How does a small protein hold on to a surface that is half oily and half charged? This site offers an exposed β-strand whose backbone can pair with a partner strand, oily and aromatic side chains that favor burial away from water, and charged groups that need suitable partners. The target is an AsnC family transcriptional regulator from Paracoccaceae, and the binder is a 69-residue minibinder. Everything said here about structure and binding is a structure prediction model's expectation, not a measurement, and real binding may differ.

The target's sequence: MRCVFVQFRCQPGQTYEVAEAIYDREVVSELFSTSGDYDLLAKVYIPDGQDVGHYLSDRLFDIPGISRTLTTITFKAF
The starting binder's sequence: EITITLPKDYSPEQIRRIARRIYNILRNGEEDEVWVSIDADANDEDALAIIDALERALEELAEEEEEAS

A model of the two together, with the target as the first chain:
């Protein structure tokens, strides 16, 4: 499993609907409301052997109402 | 920790160079962890493919350095 964080900027007035849709996809472990340039922060665990970008796009990024994403992956010392 | 933000239009060569920089930072002990962020428009699968390419490049570099030692 890999842990990634995704922040979502939502279309005006659609943050609740987007958050509900994200929960319904059952791929995030935690979802938070945030302030600033983005509206939501999700913690997502990615199964080993999956392409992170493909996984996120297939599972989350087709939700209507998302305008921008910031995807953060972590690398530990080797 | 170091956070690196990548534009979505990086070429494969630029991605490999960034991967080498991250690998060296971690190997040299400058940081214990590096965070890489990709900012994208919604549904921009090309930008997310950069994440996958970066992870693959880092894995390849680690294997190459281990074999060379």
């Amino acid at each position: 499993m890999r842990c990634v964080f995704v922040q979502f900027r939502c279309q005006p007035g659609q943050t609740y609907e987007v958050a509900e849709a994200i929960y319904d996809r059952e791929v995030v472990s935690e979802l938070f409301s945030t302030s600033g340039d983005y509206d939501l922060l999700a913690k997502v665990y990615i199964p080993d052997g999956q392409d992170v970008g493909h996984y996120l796009s297939d599972r989350l990024f087709d939700i209507p109402g998302i305008s921008r994403t910031l995807t953060t992956i972590t690398f530990k010392a080797f | 920790e170091i956070t690196i933000t990548l534009p979505k239009d990086y070429s494969p060569e630029q991605i490999r160079r960034i991967a080498r920089r991250i690998y060296n930072i971690l190997r040299n002990g400058e940081e214990d962890e590096v965070w890489v962020s990709i900012d994208a428009d919604a549904n921009d699968e090309d930008a997310l493919a950069i994440i996958d390419a970066l992870e693959r490049a880092l894995e390849e570099l680690a294997e190459e350095e281990e074999e060379a030692s």

In the starting model, binder strand 2 pairs with the target strand running from Thr69 to Phe75, while binder helices 1 and 2 cover oily target residues, Phe75 above all. Each candidate below edits the running best, which changes only when a candidate is predicted to do better.

The first candidate makes three edits in strand 2: Val36 to Thr, Asp39 to Glu and Ala40 to Val. Val36 pairs through its backbone with target Ile73 and lies against Phe75; Asp39 hydrogen-bonds to target Tyr38 and forms a salt bridge with Arg68; Ala40 pairs with Thr69. When comparing with the running best, could you kindly tell me if this triple-edit version has improved predicted binding to the target?

No, predicted binding has declined, and the starting design stays the running best. The model settles on no reliable arrangement, so there are no new contacts to compare. One plausible inference is that threonine's polarity suits the oily neighborhood of Phe75 less well than valine, but the three edits can't be separated.

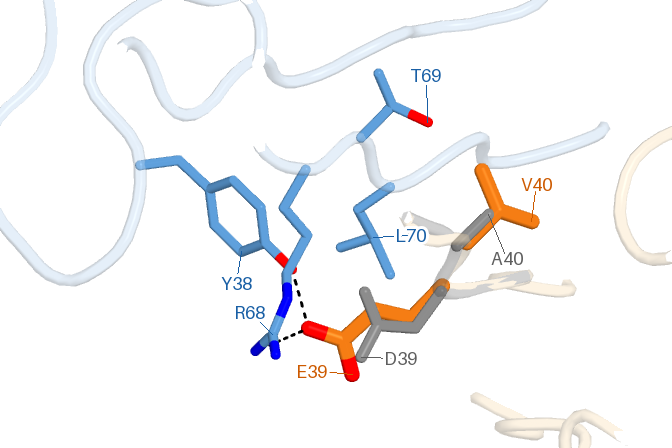
Asp39 to Glu and Ala40 to Val in close-up, with the old side chains gray, the new ones orange and the target's Tyr38, Arg68, Thr69 and Leu70 blue. Each close-up shows one of several predicted models, with close polar atoms joined by dashes; the description keeps to bonds found in a majority of the models.

The next candidate carries one edit, Leu58 to Val, in helix 2, where the leucine rests against target Phe75. Does Leu58 to Val leave predicted binding intact?

Yes, and it improves it, so this becomes the running best. Val58 still touches Phe75, and the binder's Ala62 now reaches target Phe78. Perhaps the smaller side chain lets the helix settle better while staying oily.

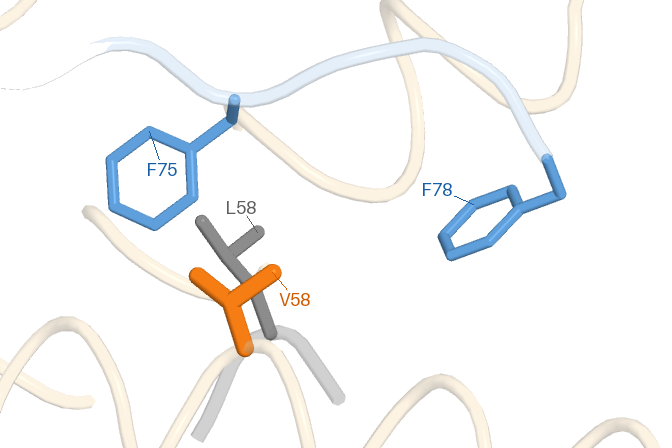
Close-up of Leu58 to Val with the target's Phe75 and Phe78.

Now take that Ala62, near the end of helix 2 and in contact with target Phe78, and edit it: Ala62 to Gln. If you can, please tell me: with the Gln62 variant, is the binder expected to become less sticky toward the target?

No, about equally sticky, so the running best stands. Gln62 keeps the contact with Phe78, which probably explains why so little changes.

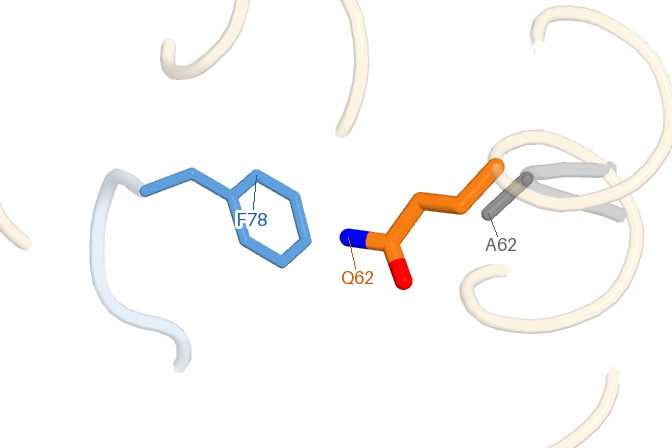
Close-up of Ala62 to Gln with the target's Phe78.

Three edits arrive together next: Ile38 to Leu in strand 2, Asp41 to Ala in the following loop, and Leu48 to Met in helix 2. Ile38 pairs through its backbone with target Thr71, Asp41 forms a salt bridge with Arg68, and Leu48 touches Gly53, Ser57 and Phe61. Is predicted binding impaired by this trio?

Not at all; it's enhanced, and the trio is carried forward. Leu38 keeps the backbone pairing, Ala41 only grazes Ser67 and Arg68, and Met48 keeps Gly53 and Phe61 but not Ser57. Asp39 loses its contact with target Leu70. Asp39 still offers Arg68 a negative partner, which may be why losing Asp41's charge is tolerable; which edit helps is unresolved.

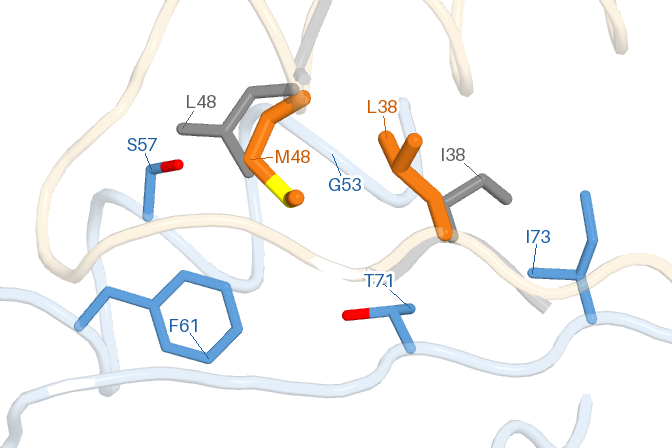
Close-up of Leu48 to Met and Ile38 to Leu with the target's Gly53, Ser57, Phe61, Thr71 and Ile73.

Helix 2 also holds Asp52. It sits uncomfortably near the like-charged target Asp51, yet its side chain hydrogen-bonds to the backbone of Val52, Gly53 and His54. The edit is Asp52 to Leu. True or false: it would cost the binder some of its predicted binding to the target.

True, binding is predicted to be lost, and the running best stays. Leu52 still touches Asp51, but those hydrogen bonds are gone. Binder Asn43 gains contacts with Phe61, while Glu55 loses Phe75. The likely reason is that leucine's oily side chain can't replace aspartate's hydrogen bonds.

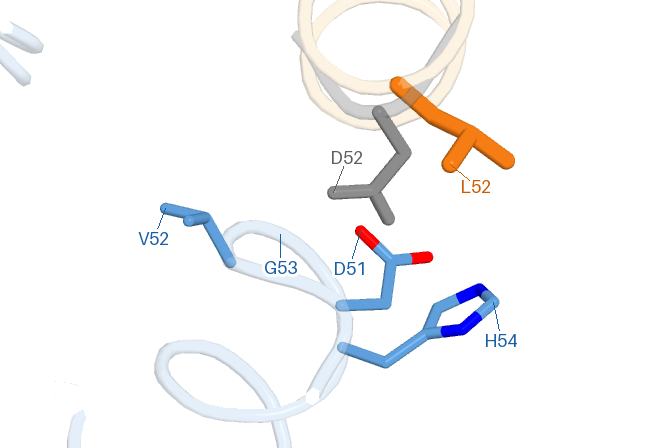
Close-up of Asp52 to Leu with the target's Asp51, Val52, Gly53 and His54.

Another candidate combines Glu33 to Asp and Ser37 to Thr in strand 2 with Glu55 to Ile in helix 2. Glu33 forms a salt bridge with target Lys76 and also touches Thr74; Ser37 hydrogen-bonds to Thr72 and touches Leu70; Glu55 forms a salt bridge with Arg2 and lies against Val52, Ile73 and Phe75. Is this combination deleterious to predicted binding of the target?

No, it is roughly neutral, and the running best is unchanged. Asp33 keeps its salt bridge, Thr37 touches Thr72 without the hydrogen bond, and Ile55 loses the charge pairing but covers Arg2, Val52, Ile73 and Phe75. Gains in oily contact may offset the lost polar ones.

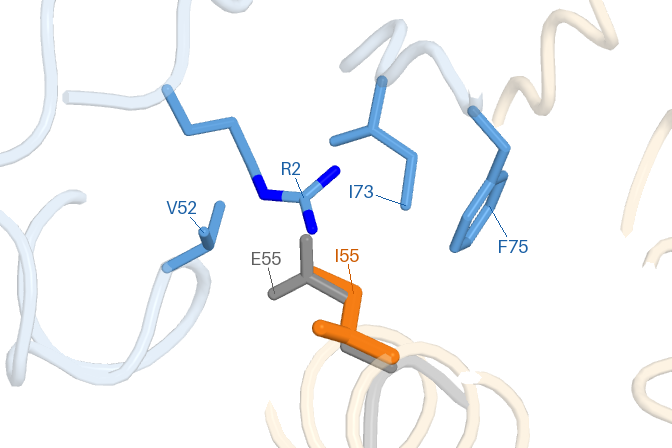
Close-up of Glu55 to Ile with the target's Arg2, Val52, Ile73 and Phe75.

Four edits come next: Leu26 to Ala in helix 1, and Asp52 to Glu, Leu54 to Lys and Ala62 to Ser in helix 2. Leu26 covers target Phe75, Lys76, Ala77 and Phe78; Asp52 holds the backbone of residues 52 to 54; Leu54 touches Phe75; Ala62 touches Phe78. When comparing with the running best, could you kindly tell me if this version has improved predicted binding?

No, predicted binding has declined by a wide margin, and the edits are dropped. No dependable arrangement emerges, so contacts can't assign blame. A fair inference is that shrinking one oily side chain and charging another weakens the hold on Phe75.

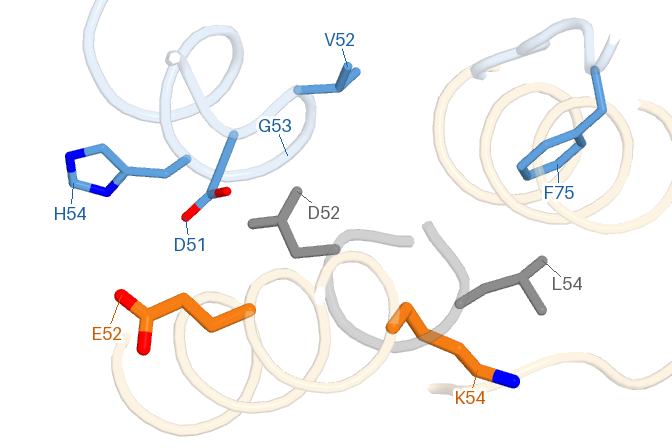
Close-up of Asp52 to Glu and Leu54 to Lys, with the variant laid onto the earlier design's pose and the target's Asp51, Val52, Gly53, His54 and Phe75 drawn.

Ala62 to Gln returns, now in the running best that carries Leu38, Ala41 and Met48. Ala62 again touches target Phe78. Does Ala62 to Gln leave predicted binding intact?

Yes, essentially untouched, and the running best stays. Gln62 again meets Phe78, so the same inference holds: with the contact kept, little is gained or lost.

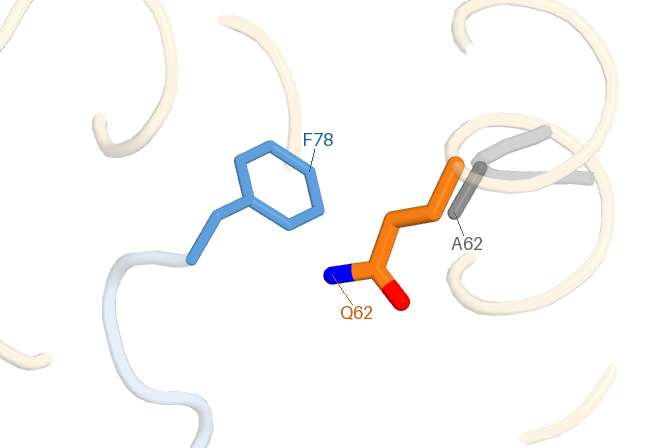
Close-up of Ala62 to Gln, in the later background, with the target's Phe78.

What if that edit joins Ser37 to Thr and Glu55 to Ile? The old residues have the contacts already described: Ser37 with Leu70 and Thr72, Glu55 with Arg2, Val52, Ile73 and Phe75, and Ala62 with Phe78. If you can, please tell me: with this triple variant, is the binder expected to become less sticky toward the target?

No, about equally sticky, so nothing is carried forward. Thr37 touches Thr72, and Ile55 covers Arg2, Val52, Ile73 and Phe75. Gln62 has no lasting contact this time, and binder Tyr23 loses Phe78. Oily contact from Ile55 may compensate for these losses.

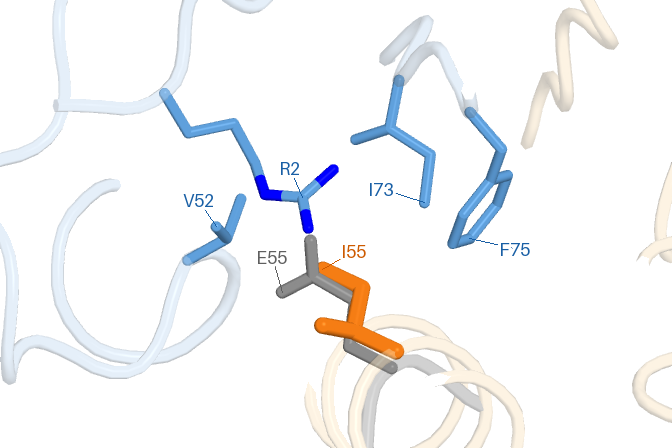
Close-up of Glu55 to Ile, in the variant with Thr37 and Gln62, with the target's Arg2, Val52, Ile73 and Phe75.

Ser37 to Thr and Glu55 to Ile now appear with Glu13 to Arg in helix 1 and Ala42 to Pro in the loop after strand 2. Glu13 has no lasting target contact; Ala42 touches Ile66 and Ser67 and pairs with Ser67 through its backbone. Is predicted binding impaired by this foursome?

Not at all; it's enhanced, and all four edits enter the running best. Pro42 touches Phe61 and Ile66 but loses the Ser67 pairing, while Ala40 gains a second backbone hydrogen bond to Thr69. Thr37 and Ile55 make the same contacts as before, and Arg13 makes none. Asp52 loses Gly53 contact, but binder Glu59 forms a salt bridge with Arg2, perhaps making up for the charge lost at position 55. No single edit can claim the gain.

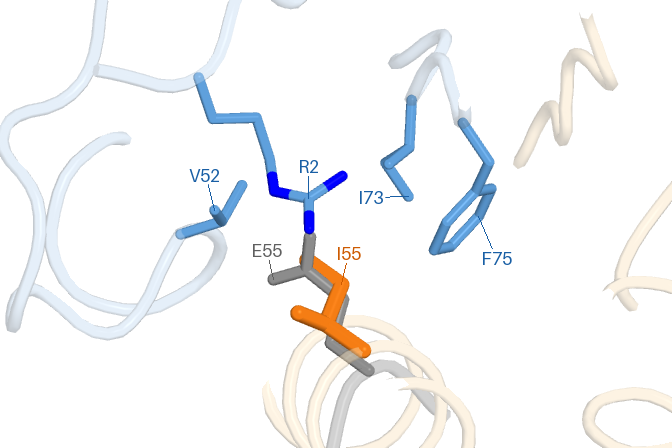
Close-up of Glu55 to Ile, in the variant with Arg13, Thr37 and Pro42, with the target's Arg2, Val52, Ile73 and Phe75.

The following candidate has Asp32 to Trp in the loop before strand 2, and Ile51 to Val and Asp52 to Arg in helix 2. Asp32 pairs through its backbone with target Ala77, Ile51 touches Val52, Thr71 and Ile73, and Asp52 makes its usual hydrogen bonds, plus one to the His54 side chain. True or false: these edits would cost the binder some of its predicted binding.

True, and the predicted loss is large; the running best stands. The model finds no trustworthy arrangement. Arginine's positive charge could in principle suit target Asp51, but losing aspartate's hydrogen bonds may matter more. The three edits remain entangled.

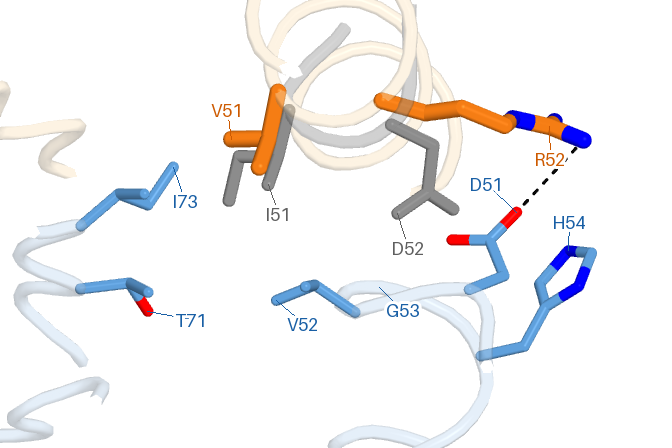
Close-up of Asp52 to Arg and Ile51 to Val with the target's Asp51, Val52, Gly53, His54, Thr71 and Ile73.

Consider Ile22 to Thr in helix 1, Leu38 to Tyr in strand 2 and Arg56 to Met in helix 2. Ile22 touches target Phe75, Leu38 pairs with Thr71 through its backbone, and Arg56 has no lasting contact. Is this set deleterious to predicted binding of the target?

Yes, deleterious, and it is set aside. Yet Thr22 still touches Phe75 and Tyr38 keeps the pairing. Binder Trp35, Asp39 and Met48 even gain contacts with Phe5, Leu70 and Ser57, while Asp52 loses its hydrogen bond to the His54 backbone. These contacts don't explain the decline.

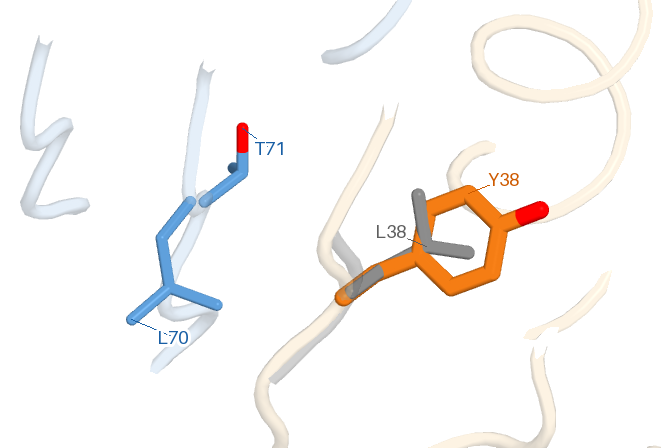
Close-up of Leu38 to Tyr with the target's Leu70 and Thr71.

A lone edit in helix 1 follows: Ile18 to Leu, at a position with no lasting target contact. When comparing with the running best, could you kindly tell me if the Leu18 version has improved predicted binding?

Yes, predicted binding has improved, and Leu18 is carried forward. It still touches nothing on the target, so the contacts give no reason; any benefit would have to be indirect.

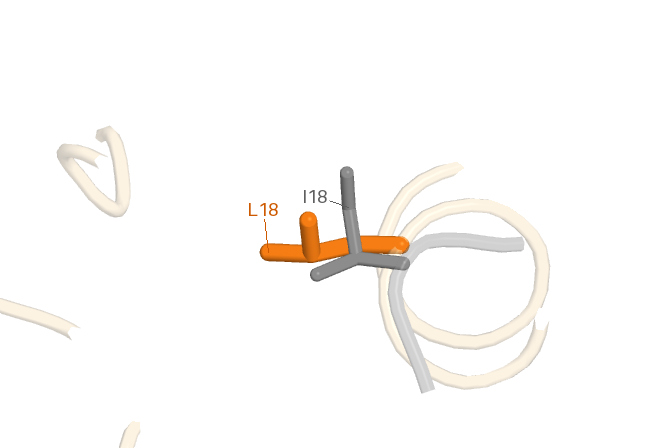
Close-up of Ile18 to Leu, with no target residue close enough to be drawn.

Next come Ile51 to Leu in helix 2 and Ser69 to Gln at the binder's tail. Ile51 touches target Val52, Thr71 and Ile73; Ser69 has no lasting contact. Does this pair of edits leave predicted binding intact?

Yes, and it improves it, so both edits join the running best. Leu51 keeps Thr71 and Ile73 but loses Val52, Gln69 stays free of the target, and Thr37 loses Leu70. Fewer contacts can't account for a gain, and the two edits aren't separated.

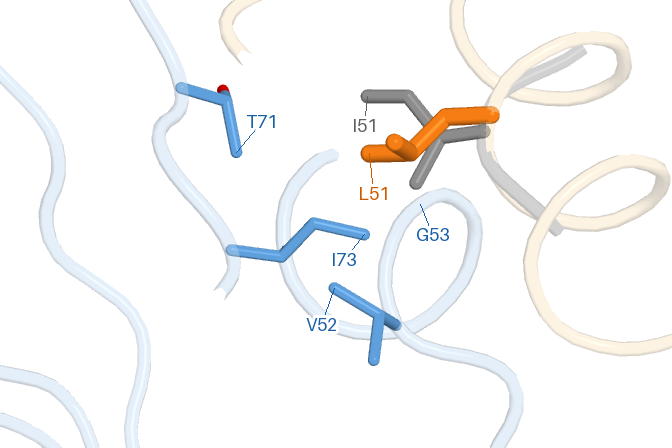
Close-up of Ile51 to Leu with the target's Val52, Gly53, Thr71 and Ile73.

Four edits now fall together: Leu26 to Ile in helix 1, Asp39 to Gly in strand 2, and Ala41 to Tyr and Pro42 to Arg in the loop. Leu26 covers target residues 75 to 78, Asp39 binds Tyr38 and Arg68, Ala41 grazes Ser67 and Arg68, and Pro42 touches Phe61 and Ile66. If you can, please tell me: is the edited binder expected to become less sticky toward the target?

Yes, far less sticky, and the running best holds. Ile26 keeps its contacts, Tyr41 gains a hydrogen bond to Arg68, and Arg42 hydrogen-bonds to the backbone of Asp62 and Ile63 and pairs with Ser67. But Gly39 only brushes Thr69 and Leu70, and Val36 loses Ile73. Losing Asp39's negative charge beside Arg68 is a likely contributor, though not an isolated one.

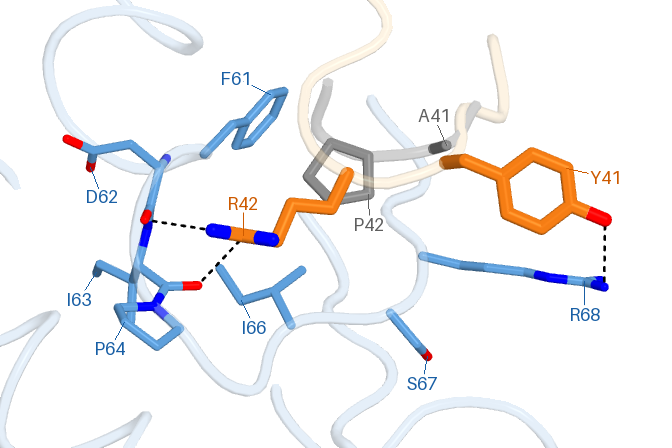
Close-up of Pro42 to Arg and Ala41 to Tyr with the target's Phe61, Asp62, Ile63, Pro64, Ile66, Ser67 and Arg68.

Another foursome has Glu33 to Ser and Val36 to Glu in strand 2, Ala41 to Lys in the loop and Ile55 to Thr in helix 2. Glu33 forms a salt bridge with target Lys76, Val36 lies against Ile73 and Phe75, Ala41 grazes Ser67 and Arg68, and Ile55 touches Val52, Ile73 and Phe75. Is predicted binding impaired by these edits?

Yes, severely impaired, and none is kept. No reliable arrangement is left to inspect. Placing a charged glutamate against oily Ile73 and Phe75 is a plausible cause, but the other edits may share it.

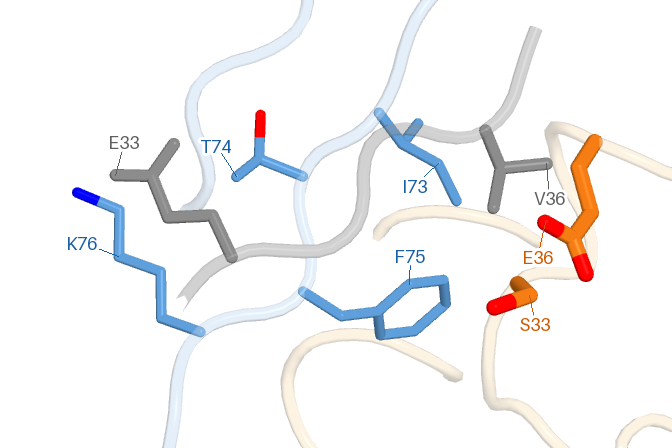
Close-up of Val36 to Glu and Glu33 to Ser, with the variant laid onto the earlier design's pose and the target's Ile73, Thr74, Phe75 and Lys76 drawn.

Finally, take Thr37 to Ala and Ala40 to Asp in strand 2 with Val58 to Phe in helix 2. Thr37 touches target Thr72, Ala40 makes two backbone hydrogen bonds with Thr69, and Val58 touches Phe75. True or false: these edits would cost the binder some of its predicted binding.

True, and much of it is predicted to be lost, so the running best survives. Asp40 keeps both hydrogen bonds and Phe58 still meets Phe75, while Ala37 only skims residues 70 to 72. Elsewhere, Leu26 loses Phe78, Val36 loses Ile73 and Leu51 loses Thr71. The bulkier Phe58 may disturb the oily fit, but that can't be separated from the other edits.

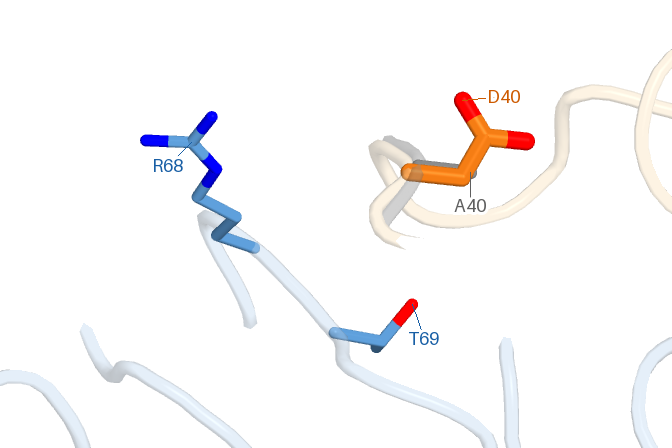
Close-up of Ala40 to Asp with the target's Arg68 and Thr69.

The overall best is therefore the design that took in Leu51 and Gln69, and it is predicted to bind far better than the starting one.

The final binder's sequence: EITITLPKDYSPRQIRRLARRIYNILRNGEEDEVWVTLDAAPNDEDAMAILDALIRAVEELAEEEEEAQ

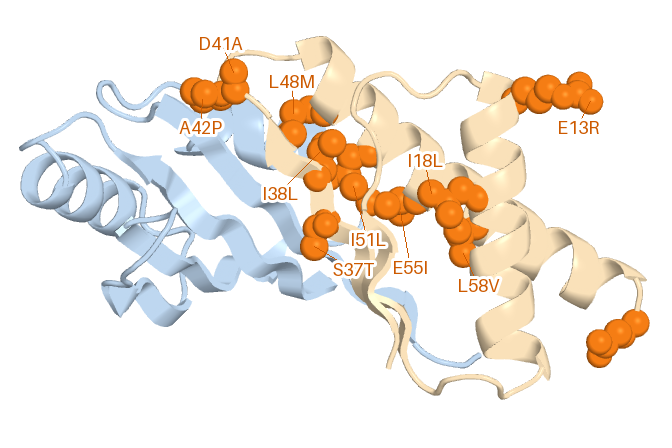
The whole final complex, with the target pale blue, the binder pale orange and the side chains that differ from the start shown as orange spheres.

So what does this target want from a binder? The predictions favor a strand whose residues 34, 36, 38 and 40 pair with target Phe75, Ile73, Thr71 and Thr69. Position 36 seems best kept oily, since threonine and glutamate there both appear in losing combinations. Small Ala40 is also the safer choice, as valine and aspartate fare no better in theirs.

Around Phe75, the predictions favor oily side chains at 22, 26, 54, 55 and 58. Val58 has the clearest support, having improved on leucine alone. Leu51 sits nearby against Thr71 and Ile73, and its gain came alongside Gln69. Position 62 tolerates alanine or glutamine.

Charge belongs at the edges: Asp39 with Arg68 and Tyr38, Glu33 with Lys76, and Glu59 with Arg2. Asp52 is worth keeping despite nearby Asp51, since leucine alone was predicted to weaken binding. What to avoid, with less certainty because the edits came in groups, is charge facing the oily patch or the loss of Asp39. Leu18 is a reminder that a residue can matter to the prediction without touching the target at all.